# Redesigning a minibinder against a bacterial phosphoesterase

The target was a phosphoesterase from a Bacillota bacterium, possibly a single domain of the full protein. Its binding site comprised a helix bearing both charged and hydrophobic side chains, a neighbouring strand and an aromatic loop. The starting design was a 65-residue minibinder that met this site with two helices and a trailing loop.

Target sequence: MKVIMVSDSHGSFGVLQKIVAKETPFDLLIHLGDGIEEILRLKLMKDFNLDAVAGNNDPRDYFPDHLIMKFGAYRCFMTHGQLYEVDDGLDQLVAAAKREKAAIAFYGHTHEYSDQLYKGVRVINPGTICSYLNKCPSYLTIAIENRELLIKRVDLKEL

Starting binder sequence: MSKLERLKKEFEKSNKKYEKIEEDYKNGKYSKKKYEKLAKKEAKKIHKLIMKIMKEIYPEGINKQ

Modelled complex:
Amino acid sequence: MKVIMVSDSHGSFGVLQKIVAKETPFDLLIHLGDGIEEILRLKLMKDFNLDAVAGNNDPRDYFPDHLIMKFGAYRCFMTHGQLYEVDDGLDQLVAAAKREKAAIAFYGHTHEYSDQLYKGVRVINPGTICSYLNKCPSYLTIAIENRELLIKRVDLKEL
Amino acid sequence: MSKLERLKKEFEKSNKKYEKIEEDYKNGKYSKKKYEKLAKKEAKKIHKLIMKIMKEIYPEGINKQ
Repeated sequence: MKVIMVSDSHGSFGVLQKIVAKETPFDLLIHLGDGIEEILRLKLMKDFNLDAVAGNNDPRDYFPDHLIMKFGAYRCFMTHGQLYEVDDGLDQLVAAAKREKAAIAFYGHTHEYSDQLYKGVRVINPGTICSYLNKCPSYLTIAIENRELLIKRVDLKEL
Repeated sequence: MSKLERLKKEFEKSNKKYEKIEEDYKNGKYSKKKYEKLAKKEAKKIHKLIMKIMKEIYPEGINKQ
């Protein structure tokens, strides 16, 4: 199973087109918020499986604040992060992930790639794909084989 | 023709028009101000069409489909 995880696209439709073209075939794209409209536009042009969470700039009518998914052996918590004040630290995010019994938490909002173990939870941010917001834009590929995950950062400058 | 099919055709037309506006700007056919007005108008149409189509296909949201 191959999953693509992007966040904080902030109008970067052309970048989303390049990511989908490069990573096809894949089983699921997950958008962690702030730019849901442009990924919806792309899904309507090229049908692929999409899950998303609402960021602070997204309409909340159609998108949940978080997702719980099992990737291989790992229960994962996914959110944009603004509701857990991730600008001020990871305590609220990790508390929410632990409440959901998640071993891994994915978040966005800060526009910076991160992958760290914090209070027993692996906490990962794919970064932003928007070059205006970060000089090192990136996204994630997640390969799930048997019960194991391989999570890779893809640096958009090297594409 | 169903409502969904009509909306999808309108969406395709608007996307093509938007791409043409961008290409014409790259080729020097518009001032920056003219480009921004044309692109903004078409982007508003595309936004409305996306929302109408999404409500038709996914009335409870995309994650539940």

The target helix presented Glu37, Leu40, Arg41, Lys43, Leu44 and Met45, the strand Leu50 and Asp51, and the loop Pro59, Tyr62 and Phe63. All structures and binding effects described here were computed, not measured. In each round, a script mutated the current lead, meaning the best binder design up to that point.

## The binder surface facing the target helix

Round 1 introduced I46Y+M54E. Carrying this pair, the binder was predicted to attach far less firmly, and the starting design remained the lead. Binder Met54 had rested against target Leu40 and Leu44, while binder Ile46 had only grazed target Arg41. The variant could not be placed reliably on the target, so its contacts were unknown. Burying a charged glutamate against leucines was a plausible cost, although the bulky tyrosine may also have contributed.

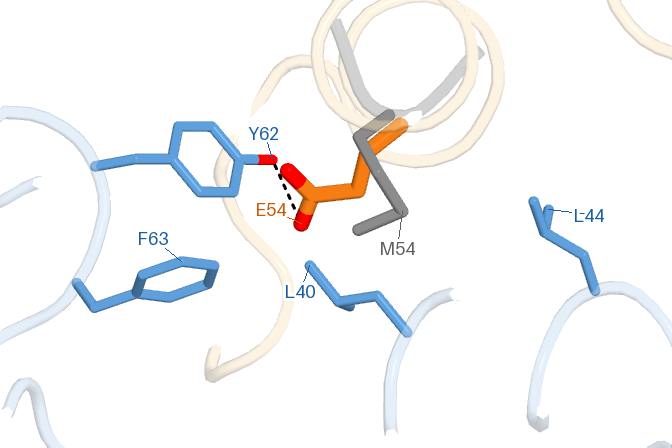
M54E is shown with target Leu40, Leu44, Tyr62 and Phe63, with the old side chain in gray, the new one in orange and target residues in blue. Only one of the repeated predictions is pictured each time, with dashes for its possible hydrogen bonds; the text counts only contacts that most of the models share.

Round 2 tested M54L alone. Of the current lead and this variant, the better predicted binder was the lead, which was retained. The methionine's contacts with target Leu40 and Leu44 gave way to an uncertain binding arrangement. Leucine is also hydrophobic, so the result suggested that shape mattered: a long, flexible methionine may fit where a shorter, branched side chain cannot.

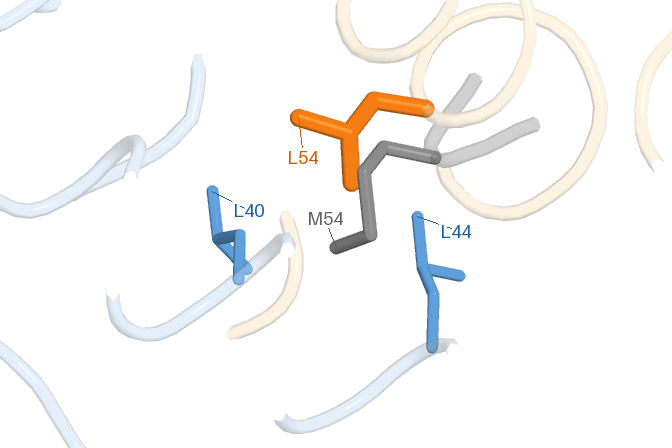
M54L is shown beside target Leu40 and Leu44.

Round 3 combined F11Q+H47Q+Y58R. Bearing these substitutions, the binder was expected to bind far less strongly, and they were dropped. In the lead, binder Phe11 lay against target Arg41, Leu44 and Met45, binder His47 touched and hydrogen-bonded to target Glu37, and binder Tyr58 leaned on target Lys43. No dependable complex emerged for the variant. Exchanging rings for flexible polar chains probably removed useful packing surface, but no single mutation could be blamed.

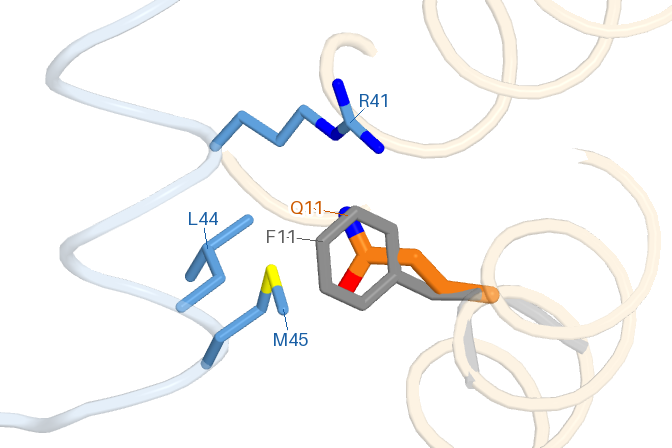
F11Q is shown with target Arg41, Leu44 and Met45, with the variant overlaid on the earlier design's pose.

In round 4, binding was evaluated for F11M+I46V, which hurt predicted binding severely and left the lead unchanged. Binder position 11 lost the flat ring that had covered target Arg41, Leu44 and Met45, and position 46, at the edge of target Arg41, became smaller. The variant's placement was too uncertain to read. Both replacements were hydrophobic, so preserving that property alone was apparently insufficient for this pair.

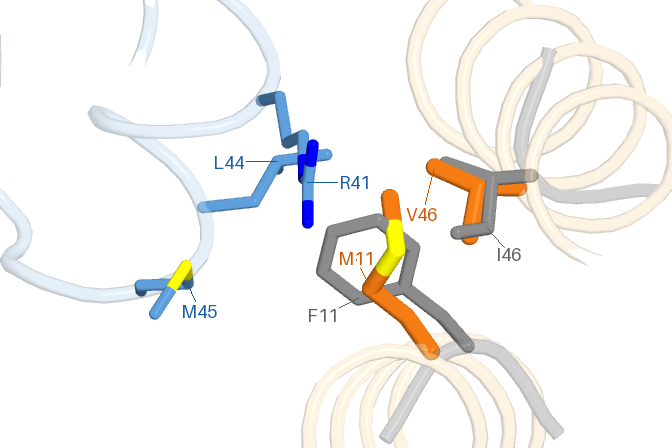
F11M+I46V is shown near target Arg41, Leu44 and Met45.

Round 5 tested H47Y. Within the binder, this change left computed affinity about the same, and it was not adopted. The tyrosine still lay against target Glu37 but lacked the histidine's hydrogen bond to it. Elsewhere, binder Asn63 lost its hydrogen bond to target Asp51. The larger ring may have compensated, or these bonds may have been worth little, as is common where water competes for polar groups.

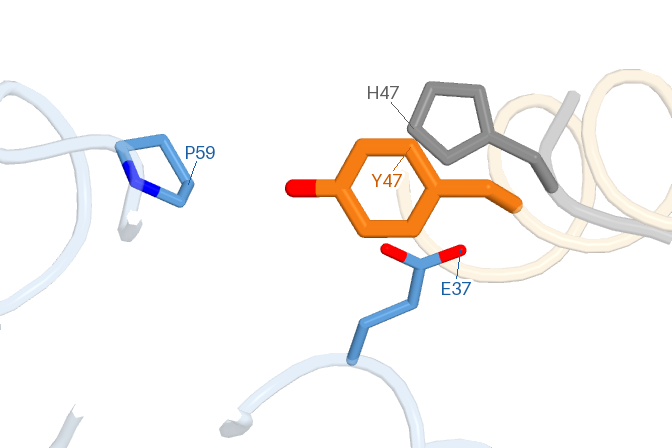
H47Y is shown with target Glu37 and Pro59.

## The binder loop and the end of the second helix

Round 6 introduced I62L. Per the model, it probably made little difference to affinity, so the lead stood. Binder Ile62 had contacted target Lys43, Leu50 and Phe63. Of these, leucine kept only Phe63, while its backbone formed a hydrogen bond with the backbone of target Tyr62. Binder Ile46 also settled against target Arg41, whereas binder Tyr58 left target Lys43 and binder Asn63 lost its bond to target Asp51. The gains and losses appeared to cancel.

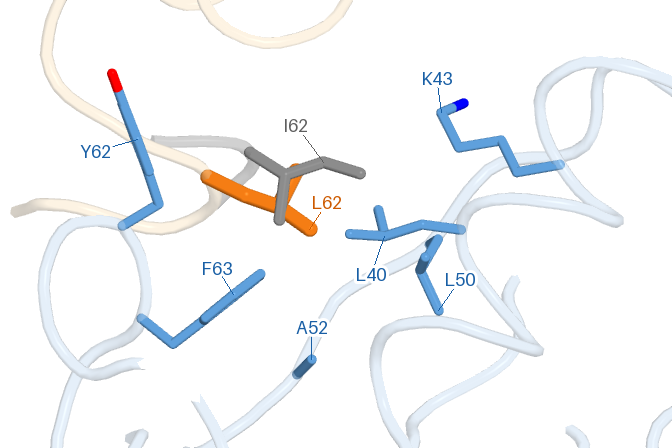
I62L is shown among target Leu40, Lys43, Leu50, Ala52, Tyr62 and Phe63.

Round 7 combined I57L+Y58M+I62D. With these mutations, the binder was predicted to hold the target less firmly, and the set was discarded. Previously, binder Ile57 had brushed target Leu44, binder Tyr58 had met target Lys43, and binder Ile62 had reached target Lys43, Leu50 and Phe63. The new contacts could not be established. Aspartate seemed a poor match for that largely nonpolar patch, though its effect was not isolated.

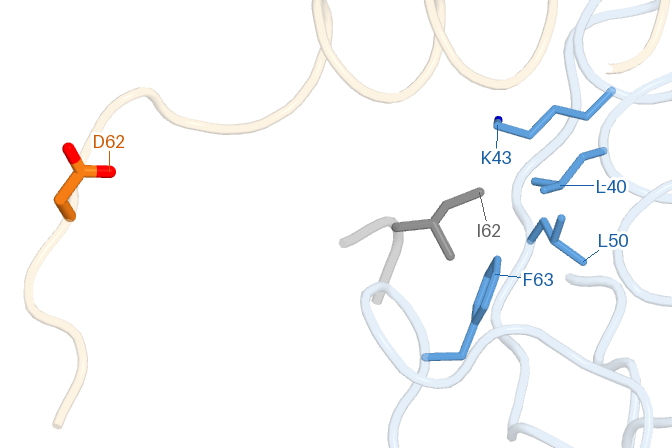
I62D is shown with target Leu40, Lys43, Leu50 and Phe63, with the variant overlaid on the earlier design's pose.

Round 8 tested I57L by itself. Between the current lead and this variant, neither was clearly the better predicted binder, and isoleucine stayed. Both side chains only skimmed target Leu44. Binder Tyr58 lost contact with target Lys43, and binder Ile62 with target Lys43 and Leu50, at no evident cost. This suggested that the decline in round 7 had involved the loop mutations.

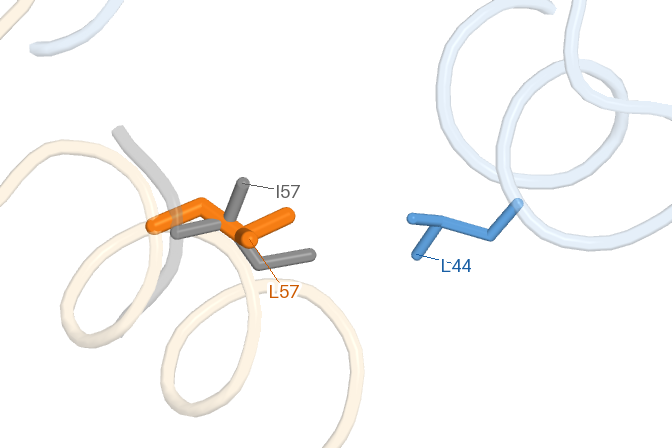
I57L is shown next to target Leu44.

Round 9 introduced K55Y. Bearing this substitution, the binder bound more strongly in the prediction, and the variant became the current lead. The lysine had scarcely reached target Tyr62, whereas the new tyrosine settled against it. A broad aromatic ring probably made a better partner for that residue than a mobile, charged chain. The gain came despite the loss of the hydrogen bond from binder Asn63 to target Asp51.

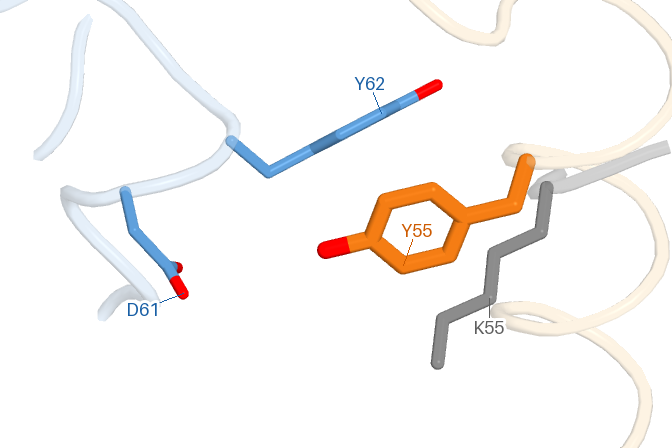
K55Y is shown with target Asp61 and Tyr62.

## Along the two binder helices

In round 10, binding was evaluated for I50T, which helped predicted binding greatly and was carried forward. Threonine touched the same target residues as isoleucine had: Leu40, Arg41 and Leu44. The differences lay nearby, where binder Met51 gained contacts with target Glu37, Leu40 and Phe63. Meanwhile, binder His47 lost its hydrogen bond to target Glu37, and binder Ile62 left target Phe63. The smaller side chain may have let the helix seat differently and engage its Met51, but the threonine's own contacts did not explain so large a gain.

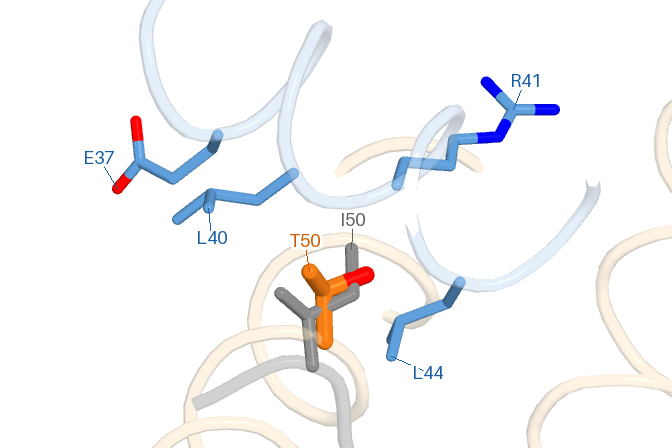
I50T is shown with target Glu37, Leu40, Arg41 and Leu44.

Round 11 paired H47Y+Y58H. Within the binder, these changes decreased modelled affinity, and neither was kept. Binder position 47 stayed against target Glu37. Binder His58 preserved the backbone hydrogen bond to target Tyr62 present in the lead, but lost the contact with target Lys43. Binder Met51 withdrew from target Glu37 and Phe63, although binder Ile62 regained the latter. Since H47Y had been neutral earlier, Y58H was the likelier cause, but the lead had changed since that test.

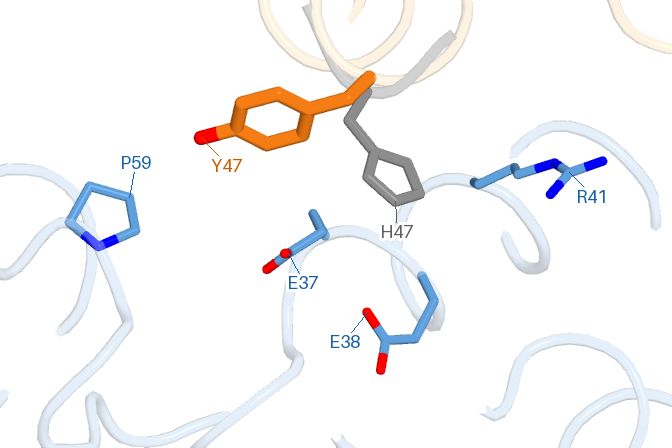
H47Y is shown with target Glu37, Glu38, Arg41 and Pro59.

Round 12 introduced K8L+A43L. According to the model, the pair probably boosted affinity, and both mutations entered the lead. Binder position 8 made no lasting target contact as either lysine or leucine. Position 43 went from having none to lightly touching target Arg41. Such a small change in contacts did not explain the gain, and better packing within the binder itself was only a possibility.

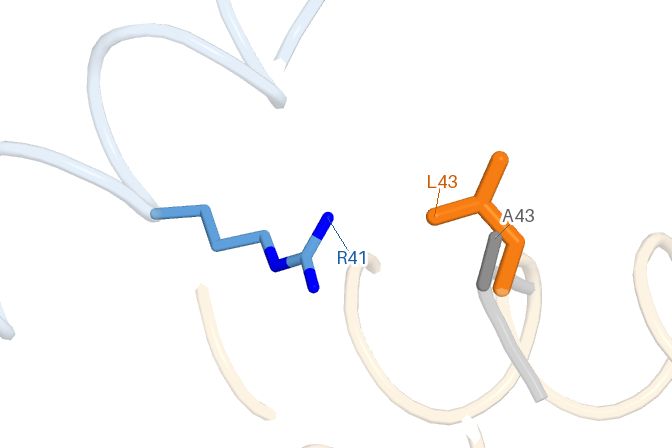
A43L is shown near target Arg41.

Round 13 tested F11I+N15Y. Carrying both, the binder was expected to attach far less firmly, and the lead was retained. The mutations removed the binder Phe11 ring from target Arg41, Leu44 and Met45, along with the binder Asn15 amide that had hydrogen-bonded to target Arg41. The variant yielded no trustworthy bound structure. As in rounds 3 and 4, replacing the phenylalanine accompanied a large loss, but again another position had changed too.

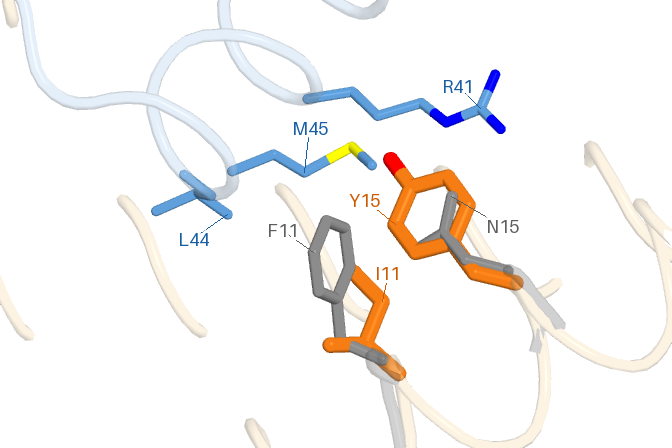
F11I+N15Y is shown with target Arg41, Leu44 and Met45, with the variant overlaid on the earlier design's pose.

## Around the target's aromatic loop and strand

Round 14 combined H47Y+M51Y+I62F. Of the current lead and this variant, the better predicted binder was the variant, which took over as lead. Where binder His47 had met only target Glu37, tyrosine also reached target Glu38 and Arg41 and hydrogen-bonded to the arginine. Binder Tyr51 kept the methionine's contacts with target Glu37, Leu40 and Phe63, and exchanged target Tyr62 for Pro59. Binder Phe62 retained target Leu50 and Phe63, added target Leu40 and Tyr62, and formed a backbone-to-backbone hydrogen bond with that tyrosine.

Elsewhere, binder Asn63 gained hydrogen bonds to the target's Leu50 backbone and Asp51, and binder Asn15 reached target Met45. Binder Thr50 and Tyr58 lost contact with target Arg41 and Lys43, respectively. The larger rings plausibly filled the interface more completely, but the credit belonged to the combination.

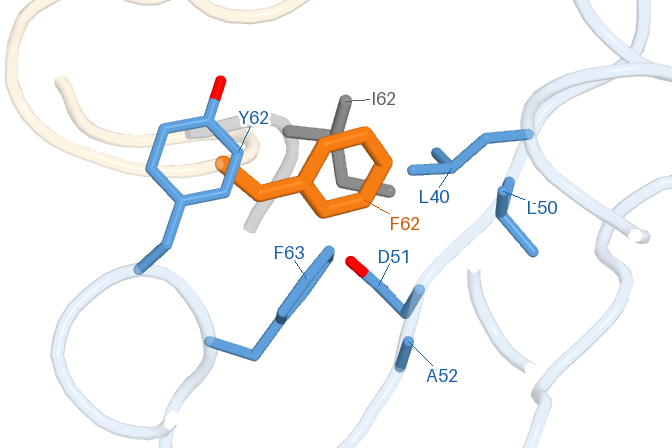
I62F is shown among target Leu40, Leu50, Asp51, Ala52, Tyr62 and Phe63.

Round 15 introduced K48R+Y51M+Y58H. Bearing these substitutions, the binder was computed to bind less strongly, so they were set aside. Binder position 48 had no stable target contact in either form, and binder His58 kept the backbone hydrogen bond to target Tyr62. Binder Met51 touched target Tyr62 and Phe63 but missed target Glu37, Leu40 and Pro59, which tyrosine had covered.

Hydrogen bonds from binder Tyr47 to target Arg41 and from binder Asn63 to the target Leu50 backbone also disappeared. Binder Met54 left target Leu44, while binder Thr50 regained target Arg41. Reduced coverage at position 51 was one reasonable explanation, although Y58H had also been part of the decline in round 11.

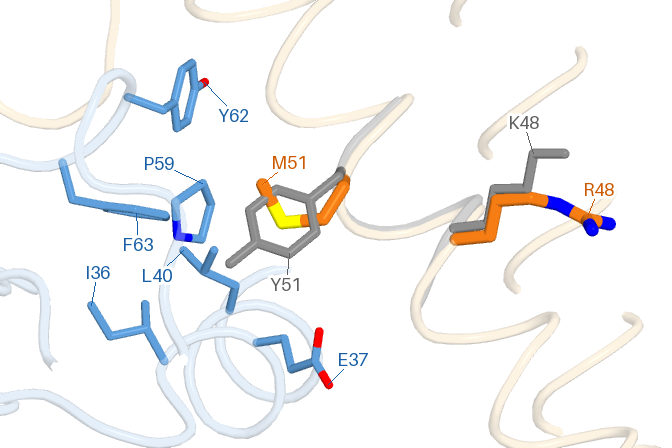
K48R+Y51M is shown with target Ile36, Glu37, Leu40, Pro59, Tyr62 and Phe63.

In round 16, binding was evaluated for I53F+F62L, which hurt predicted binding severely and was not carried forward. Binder Ile53 had rested on target Leu44, and binder Phe62 had spanned target Leu40, Leu50, Tyr62 and Phe63. How the variant sat on the target remained unresolved. Leucine at binder position 62 had matched isoleucine in round 6, so crowding by the new ring at position 53 was a plausible cause, perhaps compounded by the smaller loop residue.

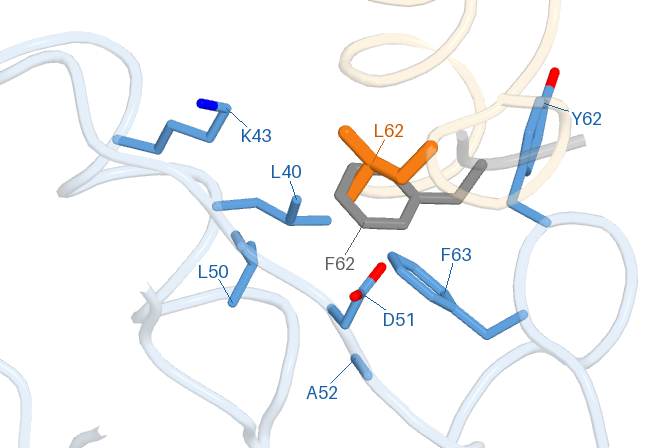
F62L is shown among target Leu40, Lys43, Leu50, Asp51, Ala52, Tyr62 and Phe63.

## The whole interface

The best design overall was the lead from round 14, which carried K8L+A43L+H47Y+I50T+M51Y+K55Y+I62F and was predicted to bind far better than the starting design. Its interface was modelled with confidence.

Final binder sequence: MSKLERLLKEFEKSNKKYEKIEEDYKNGKYSKKKYEKLAKKELKKIYKLTYKIMYEIYPEGFNKQ

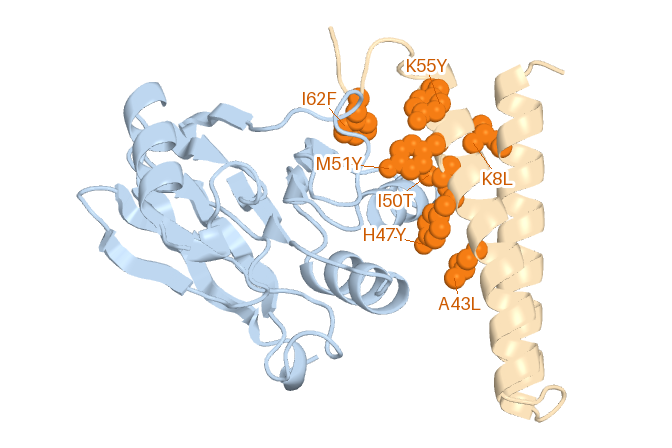
The final complex is shown with the target in pale blue, the binder in pale orange and the side chains that differ from the start as orange spheres.

Against the target helix, the predictions favored side chains of a particular size and shape. Single mutations supported a flexible methionine at binder position 54 and a small threonine at 50, both beside target Leu40. Combined mutations gave less direct support for keeping binder Phe11 over target Arg41, Leu44 and Met45, binder Asn15 as a hydrogen-bond partner for target Arg41, and binder Ile53 against target Leu44.

Around this core, the predictions favored aromatic rings. The clearest case was binder Tyr55 against target Tyr62. Binder Tyr47, Tyr51 and Phe62 helped as a group, together covering the target's helix, loop and strand, with binder Asn63 adding hydrogen bonds to the strand. Leucines at binder positions 8 and 43 helped as a pair, for unclear reasons.

The predictions disfavored leucine at binder position 54. They also disfavored combinations that put an acidic residue at 54 or 62, replaced the binder's Phe11 or Tyr58, or enlarged position 53 while shrinking 62. Hydrogen bonds to target Glu37 and Asp51 could be lost without a net predicted penalty, which suggested that well-fitted packing deserved priority at this site.